The target is a histidine-containing phosphotransfer protein from the grass family, Poaceae. The site considered here is a mostly helical surface with a short stretch of loop alongside.

Target sequence: MDAANQLTALLNNMFATGLLDEQFQQLQMLQDPSAPDFVSEVVTLFCQDGERIIGELAKLLEKPTVDFDRVDAFVHQLKGSSASVGAQKVKNTCVQFREVCQLKSRDGCLKTLDLVRTEFYDLRGKFQTMLQLEKHIQGFK

The binder is a nanobody, which starts as: QLQLVESGGGLVQAGGSMRLSCAASRNPLKQWMGWHRQAPGKQRELVAKIDLATIDYADSVKGRFTISRDNTKNTVYLQMNSLKVEDTAVYYCAAGPLFEDPLYWGQGTQVTVSS

In silico complex, binder last:
Amino acid sequence: MDAANQLTALLNNMFATGLLDEQFQQLQMLQDPSAPDFVSEVVTLFCQDGERIIGELAKLLEKPTVDFDRVDAFVHQLKGSSASVGAQKVKNTCVQFREVCQLKSRDGCLKTLDLVRTEFYDLRGKFQTMLQLEKHIQGFK
Amino acid sequence: QLQLVESGGGLVQAGGSMRLSCAASRNPLKQWMGWHRQAPGKQRELVAKIDLATIDYADSVKGRFTISRDNTKNTVYLQMNSLKVEDTAVYYCAAGPLFEDPLYWGQGTQVTVSS
Repeated sequence: MDAANQLTALLNNMFATGLLDEQFQQLQMLQDPSAPDFVSEVVTLFCQDGERIIGELAKLLEKPTVDFDRVDAFVHQLKGSSASVGAQKVKNTCVQFREVCQLKSRDGCLKTLDLVRTEFYDLRGKFQTMLQLEKHIQGFK
Repeated sequence: QLQLVESGGGLVQAGGSMRLSCAASRNPLKQWMGWHRQAPGKQRELVAKIDLATIDYADSVKGRFTISRDNTKNTVYLQMNSLKVEDTAVYYCAAGPLFEDPLYWGQGTQVTVSS
């Protein structure tokens, strides 16, 4: 299967499973010859930001006394960036995370952190594959 | 360099409305735009921001303030309804790279809400 077919199949799967929503299509529509790397740049920034936020959340929730205001702020950031790139599944889990954070439930936050970590790293792996396939299509750069 | 120019501030009675405008010097496609405010003796805080297709509001203004963007004019608006004395502040237009802190600031416009 050539790289173009593999890329199409990957994206179709990500949409079909709800990992991505229509906002990702809007992101793709902004890419043109004057900004040929727009999607790759945004996706790279999102993944870096998400990794940092998940790490900070883990540190905050490990403490004996949890600062739920700081937890909520980081989850809000991840929810916002997920919405902006169309990461529907991660965004929806962030909504759940904010709810348990408002209840000040350490156990609820830990369970939801595990879920968002799983979904985020699944998404990140698929985005990395997408970028590798795009490089291959652009002439093996 | 992105330049931001605010307009629309002034004096208004509590319960009133006011609209702020912020014109960007060029198309800020890769940047979020928004509004921060700073009340006397307080830290500057986010009021509202819009990036790509998403909008975020501070809890204190939800349901009362509306941010909107006119891409044909490179302008963002803040419609402020049901104004309270606590909304008194200098309002700053802000913009920055996606997922990052503000990089560009306007000069600010005073909004004063009298009882």

Residues are numbered sequentially along each chain, with no antibody numbering scheme, and CDR1 to CDR3 are the nanobody's binding loops. All interfaces here are predicted, and changes in binding are computed from them rather than measured. Each trial is compared with the baseline, the best design so far. At first that is the starting nanobody, which cannot be placed reliably on the target.

Trial 1 changes aspartate 51 to glutamate in CDR2, and the replacement is predicted to be highly advantageous. The nanobody now takes up a defined position, with its Glu51 hydrogen bonding to the target's Ser84. Both side chains are acidic, but glutamate is longer by a methylene group, so the benefit may be a matter of reach. This design becomes the baseline.

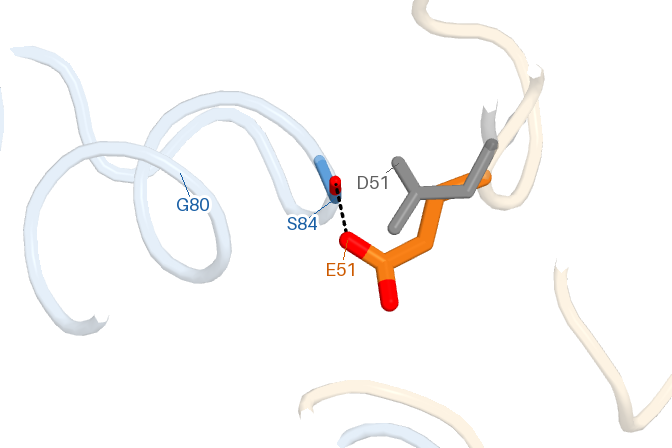
Aspartate 51 to glutamate, with the old side chain in gray, the new one in orange and target residues Gly80 and Ser84 in blue. Throughout, dashed lines are the polar contacts of just the one model drawn; the description keeps to bonds found in a majority of the models.

In trial 2, aspartate 56 to proline in CDR2 is predicted to be damaging. Asp56 only grazes the target's His76, and Pro56 makes no lasting contact. So faint a contact may not explain the cost; proline also restricts the backbone and lacks an amide hydrogen, which could disturb the shape of CDR2. Asp56 stays.

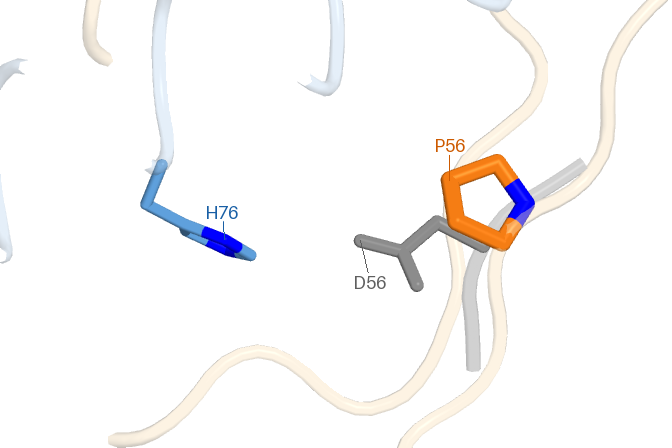
Aspartate 56 to proline, shown with the target's His76.

Trial 3 takes threonine 54 to leucine, also in CDR2, and is predicted to be advantageous. Thr54 hydrogen bonds to the target's Ser84 and rests against it. Leu54 gives up that bond but spreads across Gln23, Ala83 and Ser84. Elsewhere, the binder's Glu51 gains packing against Ser84, while its Phe99 loses contact with target Val42 and Asp49. Broader coverage by a larger nonpolar side chain appears to outweigh the losses, and Leu54 joins the baseline.

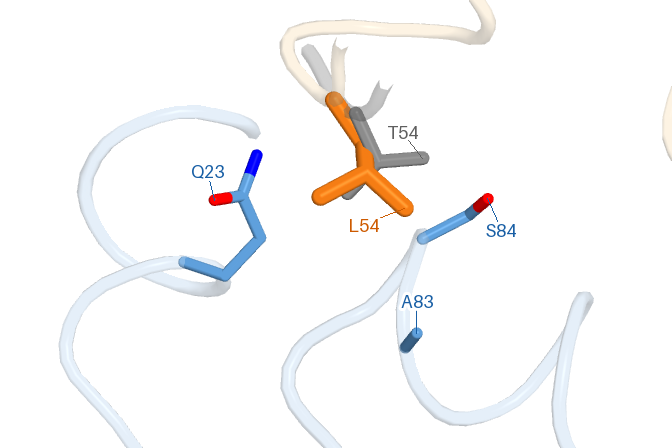
Threonine 54 to leucine, with target residues Gln23, Ala83 and Ser84.

Trial 4 combines alanine 53 to tyrosine with leucine 54 to threonine, a pair predicted to be severely damaging. Ala53 touches target Gln26 and makes a backbone hydrogen bond to Gln23, whereas Tyr53 lies against Gln23, Gln26 and Leu30 without that bond. Thr54 trades leucine's wider packing for hydrogen bonds to Ser84. Although contacts appear elsewhere, the binder's Glu51 loses its hold on Ser84 and its Leu52 leaves target Val42. The bulky tyrosine may displace the loop, but neither replacement can be blamed alone. Both are dropped.

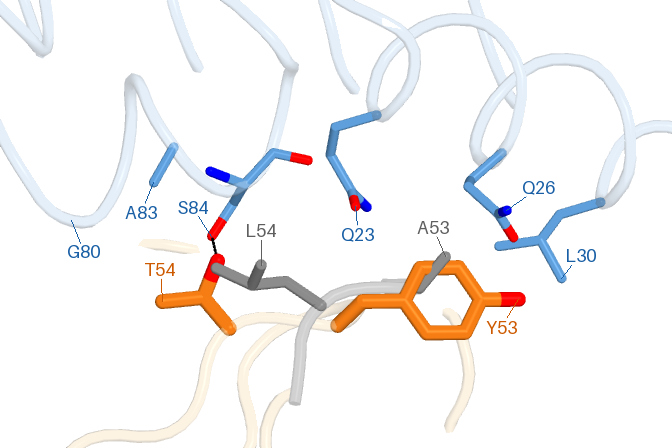
Alanine 53 to tyrosine and leucine 54 to threonine, with target Gln23, Gln26, Leu30 and Ser84.

Leucine 52 to threonine in CDR2 and leucine 98 to tyrosine in CDR3 make up trial 5, which is predicted to be very damaging. In the baseline, Leu52 nestles among the target's Leu27, Phe38, Val42 and Ser84, while Leu98 just brushes Val42. The variant has no dependable placement. Threonine may be too short and polar for that largely hydrophobic patch, or tyrosine too bulky at position 98. The baseline keeps both leucines.

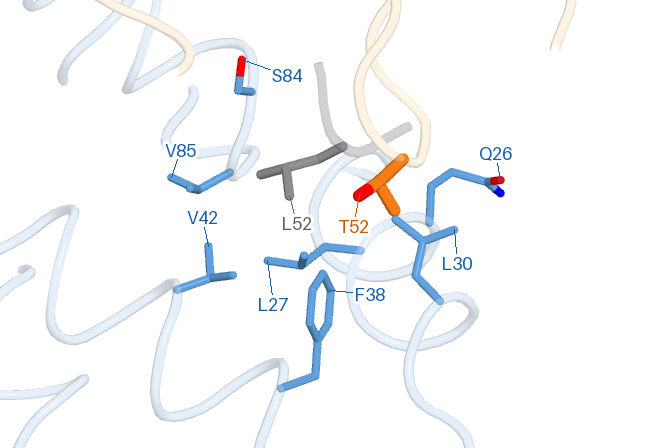
Leucine 52 to threonine, overlaid on the baseline pose with target Leu27, Phe38, Val42 and Ser84.

Trial 6 pairs leucine 29 to isoleucine in CDR1 with leucine 54 to glutamate, and the predicted effect is damaging. Ile29 packs against target Phe38, which Leu29 only skims. Glu54 keeps the target's Ala83 and Ser84 but loses Gln23. Among other shifts, the binder's Leu52 and Ala53 lose packing with target Val42 and Gln26, respectively. A charge may sit poorly where leucine lay, even with new hydrogen bonds nearby, though the two replacements' effects cannot be separated. Neither is kept.

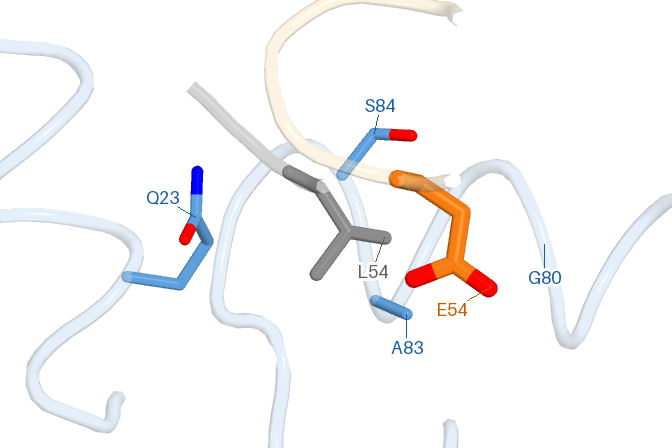
Leucine 54 to glutamate, alongside the target's Gln23, Gly80, Ala83 and Ser84.

In trial 7, leucine 54 to valine is predicted to be damaging. Valine touches the same target residues as leucine: Gln23, Ala83 and Ser84. Its neighbors shift, however. The binder's Leu52 gains a backbone hydrogen bond to Gln23 but comes away from target Phe38 and Val42, and its Glu51 stops packing against Ser84. Leucine's length and shape may therefore help seat the whole loop, in a way that nonpolar character alone does not. Leu54 remains.

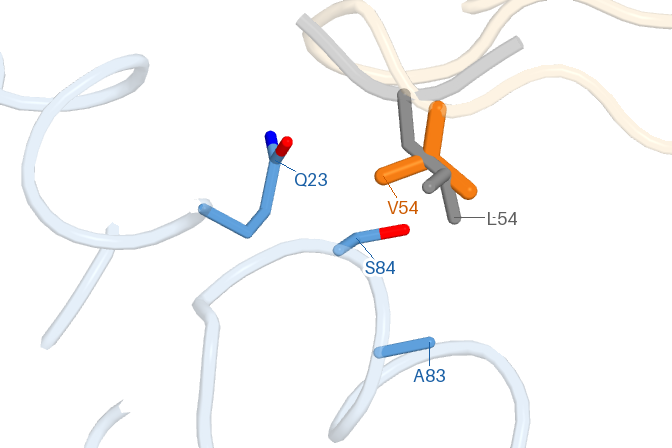
Leucine 54 to valine, with Gln23, Ala83 and Ser84 of the target.

Trial 8 changes leucine 52 to aspartate and leucine 54 to histidine; together they are predicted to be strongly damaging. The two leucines cover a target surface running from Phe38 and Val42 to Gln23 and Ala83, and without them no convincing complex emerges. Burying aspartate's charge among hydrophobic side chains is a plausible cause, although histidine may contribute. The baseline is unchanged.

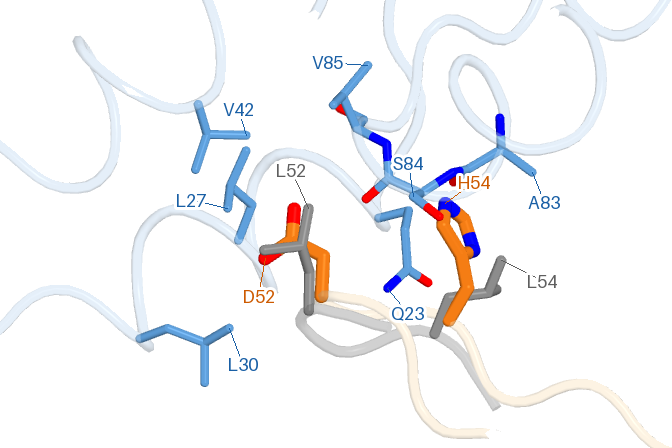
Leucine 52 to aspartate and leucine 54 to histidine, superimposed on the baseline pose with target Gln23, Leu27, Val42 and Ser84.

Leucine 52 to lysine, in trial 9, is predicted to be highly damaging. Where leucine fits against target Leu27, Phe38, Val42 and Ser84, lysine leaves the nanobody's position uncertain. This single replacement shows that position 52 matters in its own right. Lysine has a long hydrocarbon stem, but its charged tip probably finds nothing in this patch to compensate for leaving water. Leu52 is retained.

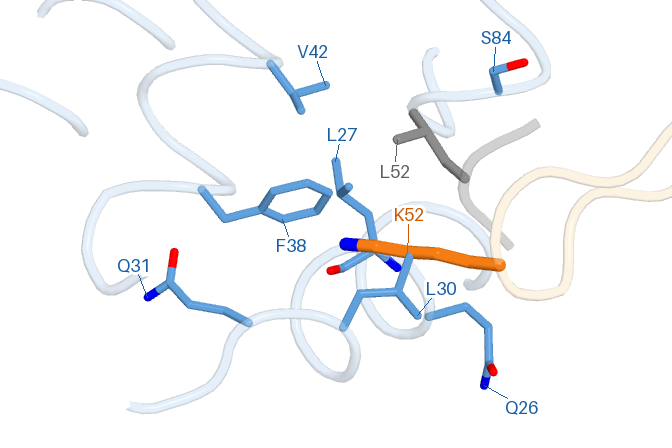
Leucine 52 to lysine, laid onto the baseline pose among target Leu27, Leu30, Phe38 and Val42.

Trial 10 turns to CDR3 with phenylalanine 99 to aspartate, which is predicted to be severely damaging. The Phe99 ring sits against the target's Leu45, Phe46, Ser81 and Val85, another mostly nonpolar patch. With Asp99, the nanobody can no longer be placed with confidence. The replacement both removes a broad packing surface and introduces a charge, and either could be responsible. It is discarded.

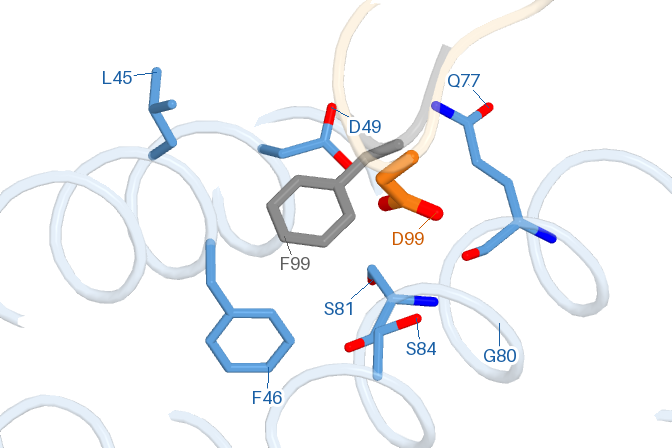
Phenylalanine 99 to aspartate, overlaid on the baseline pose with target Leu45, Phe46, Asp49 and Ser81.

Trial 11, leucine 98 to threonine, is predicted to be very damaging. Leu98 makes only glancing contact with target Val42, and Thr98 equally light contact with Leu45. Over in CDR2, Glu51 loses its packing against target Ser84, and Ala53 its backbone hydrogen bond to Gln23. The local contacts do not explain so large a penalty, so Leu98 may help hold the binding loops in shape. It stays in the baseline.

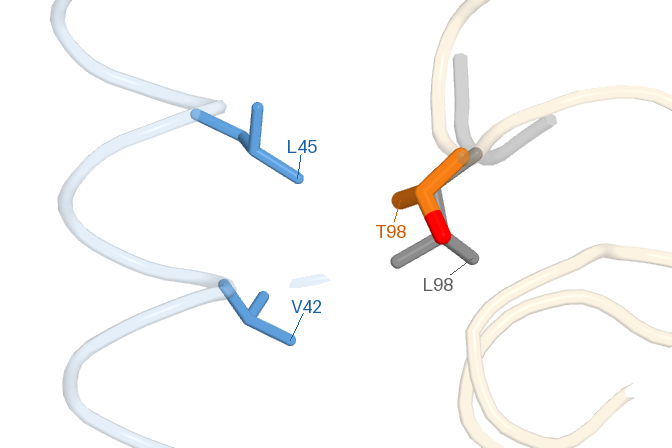
Leucine 98 to threonine, shown with target Val42 and Leu45.

Trial 12 changes phenylalanine 99 to tyrosine and is predicted to be strongly damaging. Tyrosine adds only a hydroxyl to the ring that meets target Leu45, Phe46, Ser81 and Val85, yet the variant yields no reliable bound arrangement. The patch may offer that hydroxyl neither room nor a suitable hydrogen bond partner. Even a conservative replacement can be costly where packing is close, and Phe99 is kept.

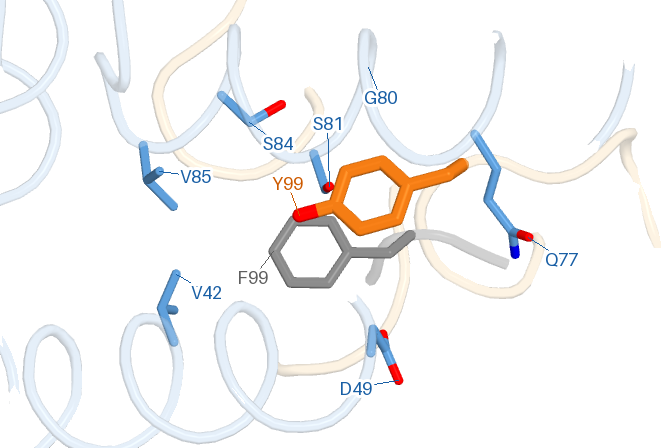
Phenylalanine 99 to tyrosine, with target residues including Asp49, Gln77, Ser81 and Val85.

Trial 13 brings lysine 30 to phenylalanine in CDR1 together with aspartate 101 to glutamate in CDR3, and the pair is predicted to be advantageous. Lys30 lies against target Phe38 and forms a salt bridge with Glu41. Phe30 gives up the salt bridge and packs against Phe38, Glu41 and Val42. Position 101 has no persistent target contact before or after.

The binder also gains packing from Leu29 to target Ala35 and a backbone hydrogen bond from Phe99 to target Gln77, while Ala53 loses its bond to Gln23. Wider CDR1 packing is a plausible explanation, but an indirect contribution from Glu101 cannot be excluded. Both replacements enter the baseline.

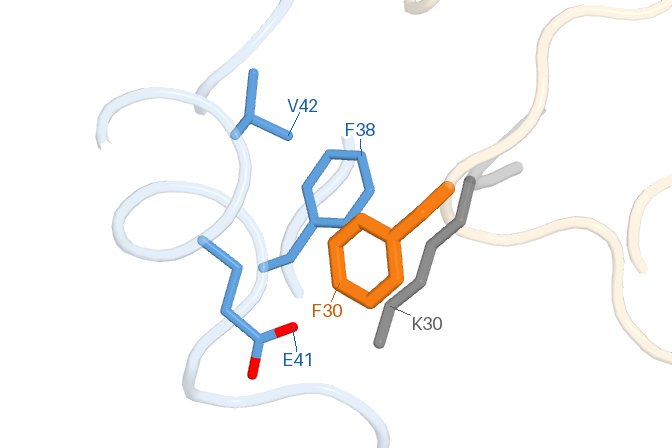
Lysine 30 to phenylalanine, with the target's Phe38, Glu41 and Val42.

In trial 14, leucine 98 to lysine is predicted to be highly damaging. Leu98 packs against target Val42 in the current baseline, whereas the Lys98 variant finds no well-defined position. Taken with the threonine result, this suggests that position 98 needs a nonpolar side chain like leucine, whether to meet the target or to support its own loop. The lysine is not carried forward.

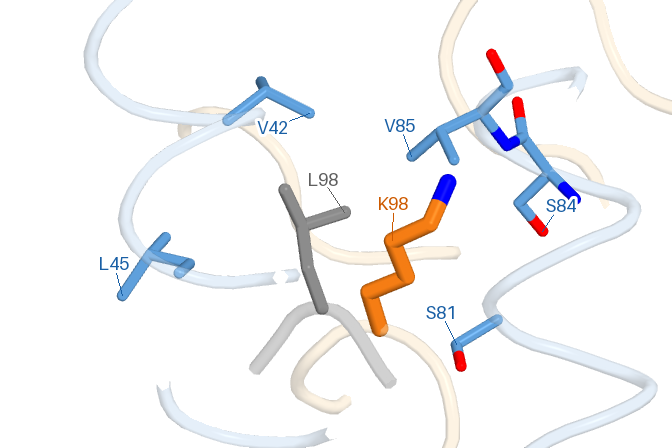
Leucine 98 to lysine, superimposed on the baseline pose with target residues including Val42 and Leu45.

Phenylalanine 30 to arginine, in trial 15, is predicted to be tolerated, with essentially no change. Arg30 keeps contact with target Phe38 and exchanges the ring's packing against Glu41 and Val42 for a salt bridge to Glu41. The binder's Ala53 regains its backbone bond to target Gln23, while its Leu29 leaves Ala35. Charge pairing and aromatic packing seem to be worth about the same here, which cautions against crediting the gain in trial 13 to the ring alone. The baseline keeps Phe30.

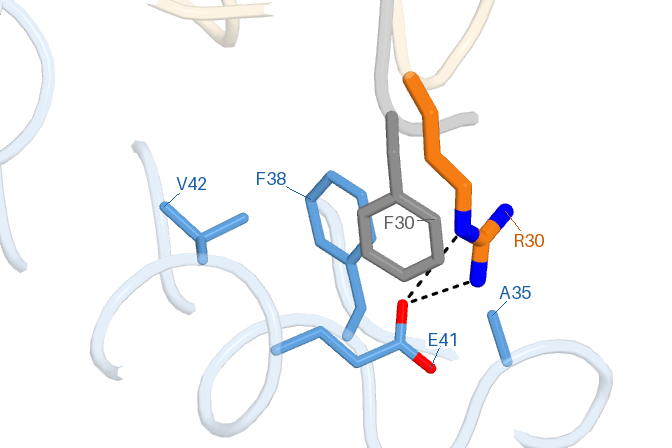
Phenylalanine 30 to arginine, alongside target Ala35, Phe38, Glu41 and Val42.

Trial 16 takes phenylalanine 99 to glutamine, a replacement predicted to be very damaging. Phe99 rests against target Leu45, Phe46, Ser81 and Val85 while its backbone bonds to Gln77; with Gln99, no trustworthy placement remains. Glutamine could in principle make the same backbone bond, so the likelier problem is a flexible, polar side chain in place of a rigid, nonpolar ring. Phe99 stays.

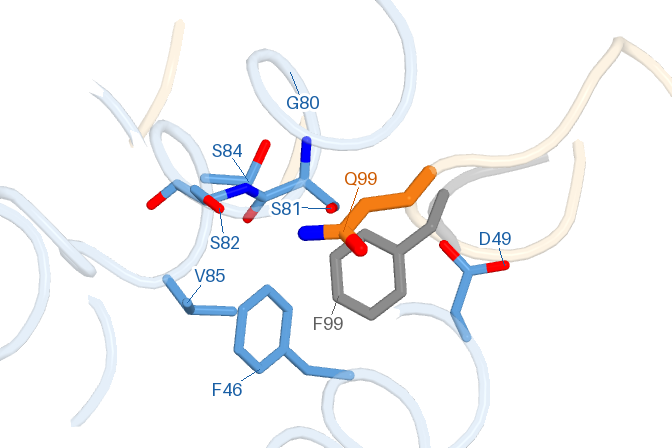
Phenylalanine 99 to glutamine, laid onto the baseline pose with target Phe46, Asp49, Ser81 and Val85.

Trial 17 combines phenylalanine 30 to tyrosine with leucine 54 to threonine, and the predicted result is severely damaging. Tyr30 still packs against target Phe38 and Glu41 and adds a hydrogen bond to Glu41, but loses Val42. Thr54 only skims the target's Gln23, Ala83 and Ser84, and the binder's Phe99 loses its backbone bond to Gln77. Looser packing at position 54 fits the earlier preference for leucine, though tyrosine's share is unknown. Neither replacement is adopted.

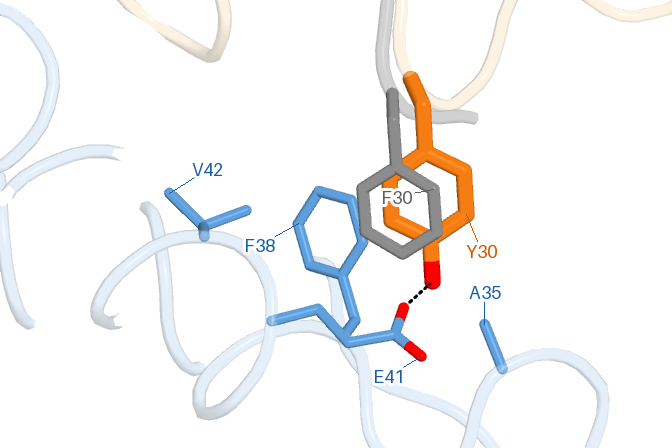
Phenylalanine 30 to tyrosine, with the target's Ala35, Phe38, Glu41 and Val42.

In trial 18, phenylalanine 99 to leucine is predicted to be strongly damaging. Without the ring that meets target Leu45, Phe46, Ser81 and Val85, the nanobody's position becomes uncertain. Leucine is also nonpolar, so hydrophobicity alone seems insufficient, and the ring's size and flat shape probably matter too. The baseline retains Phe99.

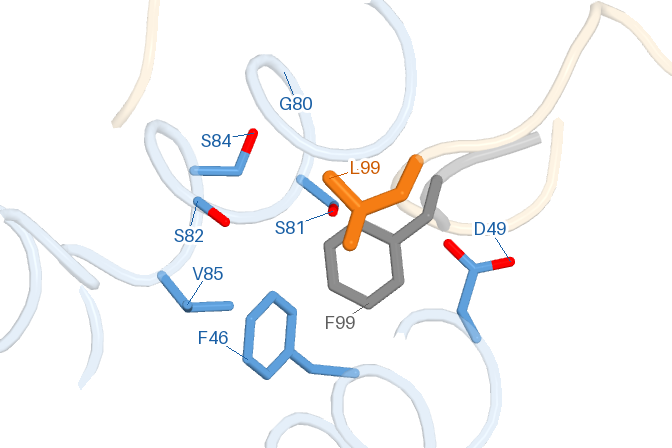
Phenylalanine 99 to leucine, overlaid on the baseline pose with target Phe46, Asp49, Ser81 and Val85.

The best design overall comes from trial 13. It carries lysine 30 to phenylalanine, aspartate 51 to glutamate, threonine 54 to leucine and aspartate 101 to glutamate. Together these replacements are predicted to be highly advantageous relative to the start, and the interface is modelled with confidence.

Final sequence: QLQLVESGGGLVQAGGSMRLSCAASRNPLFQWMGWHRQAPGKQRELVAKIELALIDYADSVKGRFTISRDNTKNTVYLQMNSLKVEDTAVYYCAAGPLFEEPLYWGQGTQVTVSS

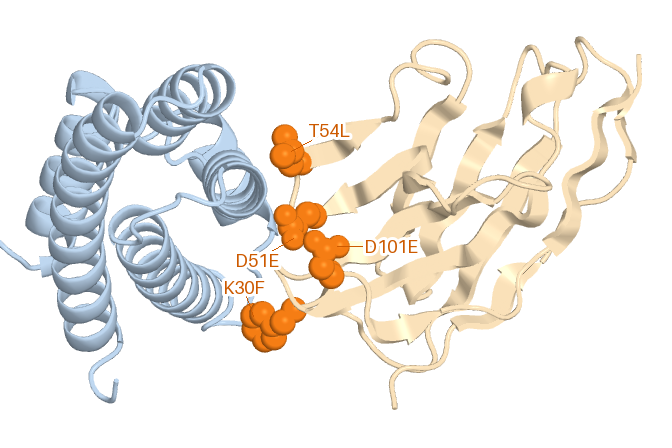
The whole final complex, with the target in pale blue, the binder in pale orange and the side chains that differ from the start as orange spheres.

Against this target, the predictions favor a binder that fits two neighboring, mostly nonpolar patches closely. The binder's Leu52 serves the patch around target Leu27, Phe38 and Val42, and its Phe99 the one around Leu45, Phe46 and Val85. They also favor leucine at binder position 54, across target Gln23, Ala83 and Ser84, and at position 98, despite its modest contact. Position 51 does much better with glutamate, which reaches target Ser84, than with aspartate. Position 30 is more flexible, accepting either phenylalanine that packs against target Glu41 or arginine that pairs with it. The predictions argue against charged or polar side chains at positions 52, 98 and 99, shorter or polar ones at 54, and proline at 56. At position 99, even tyrosine and leucine are best avoided.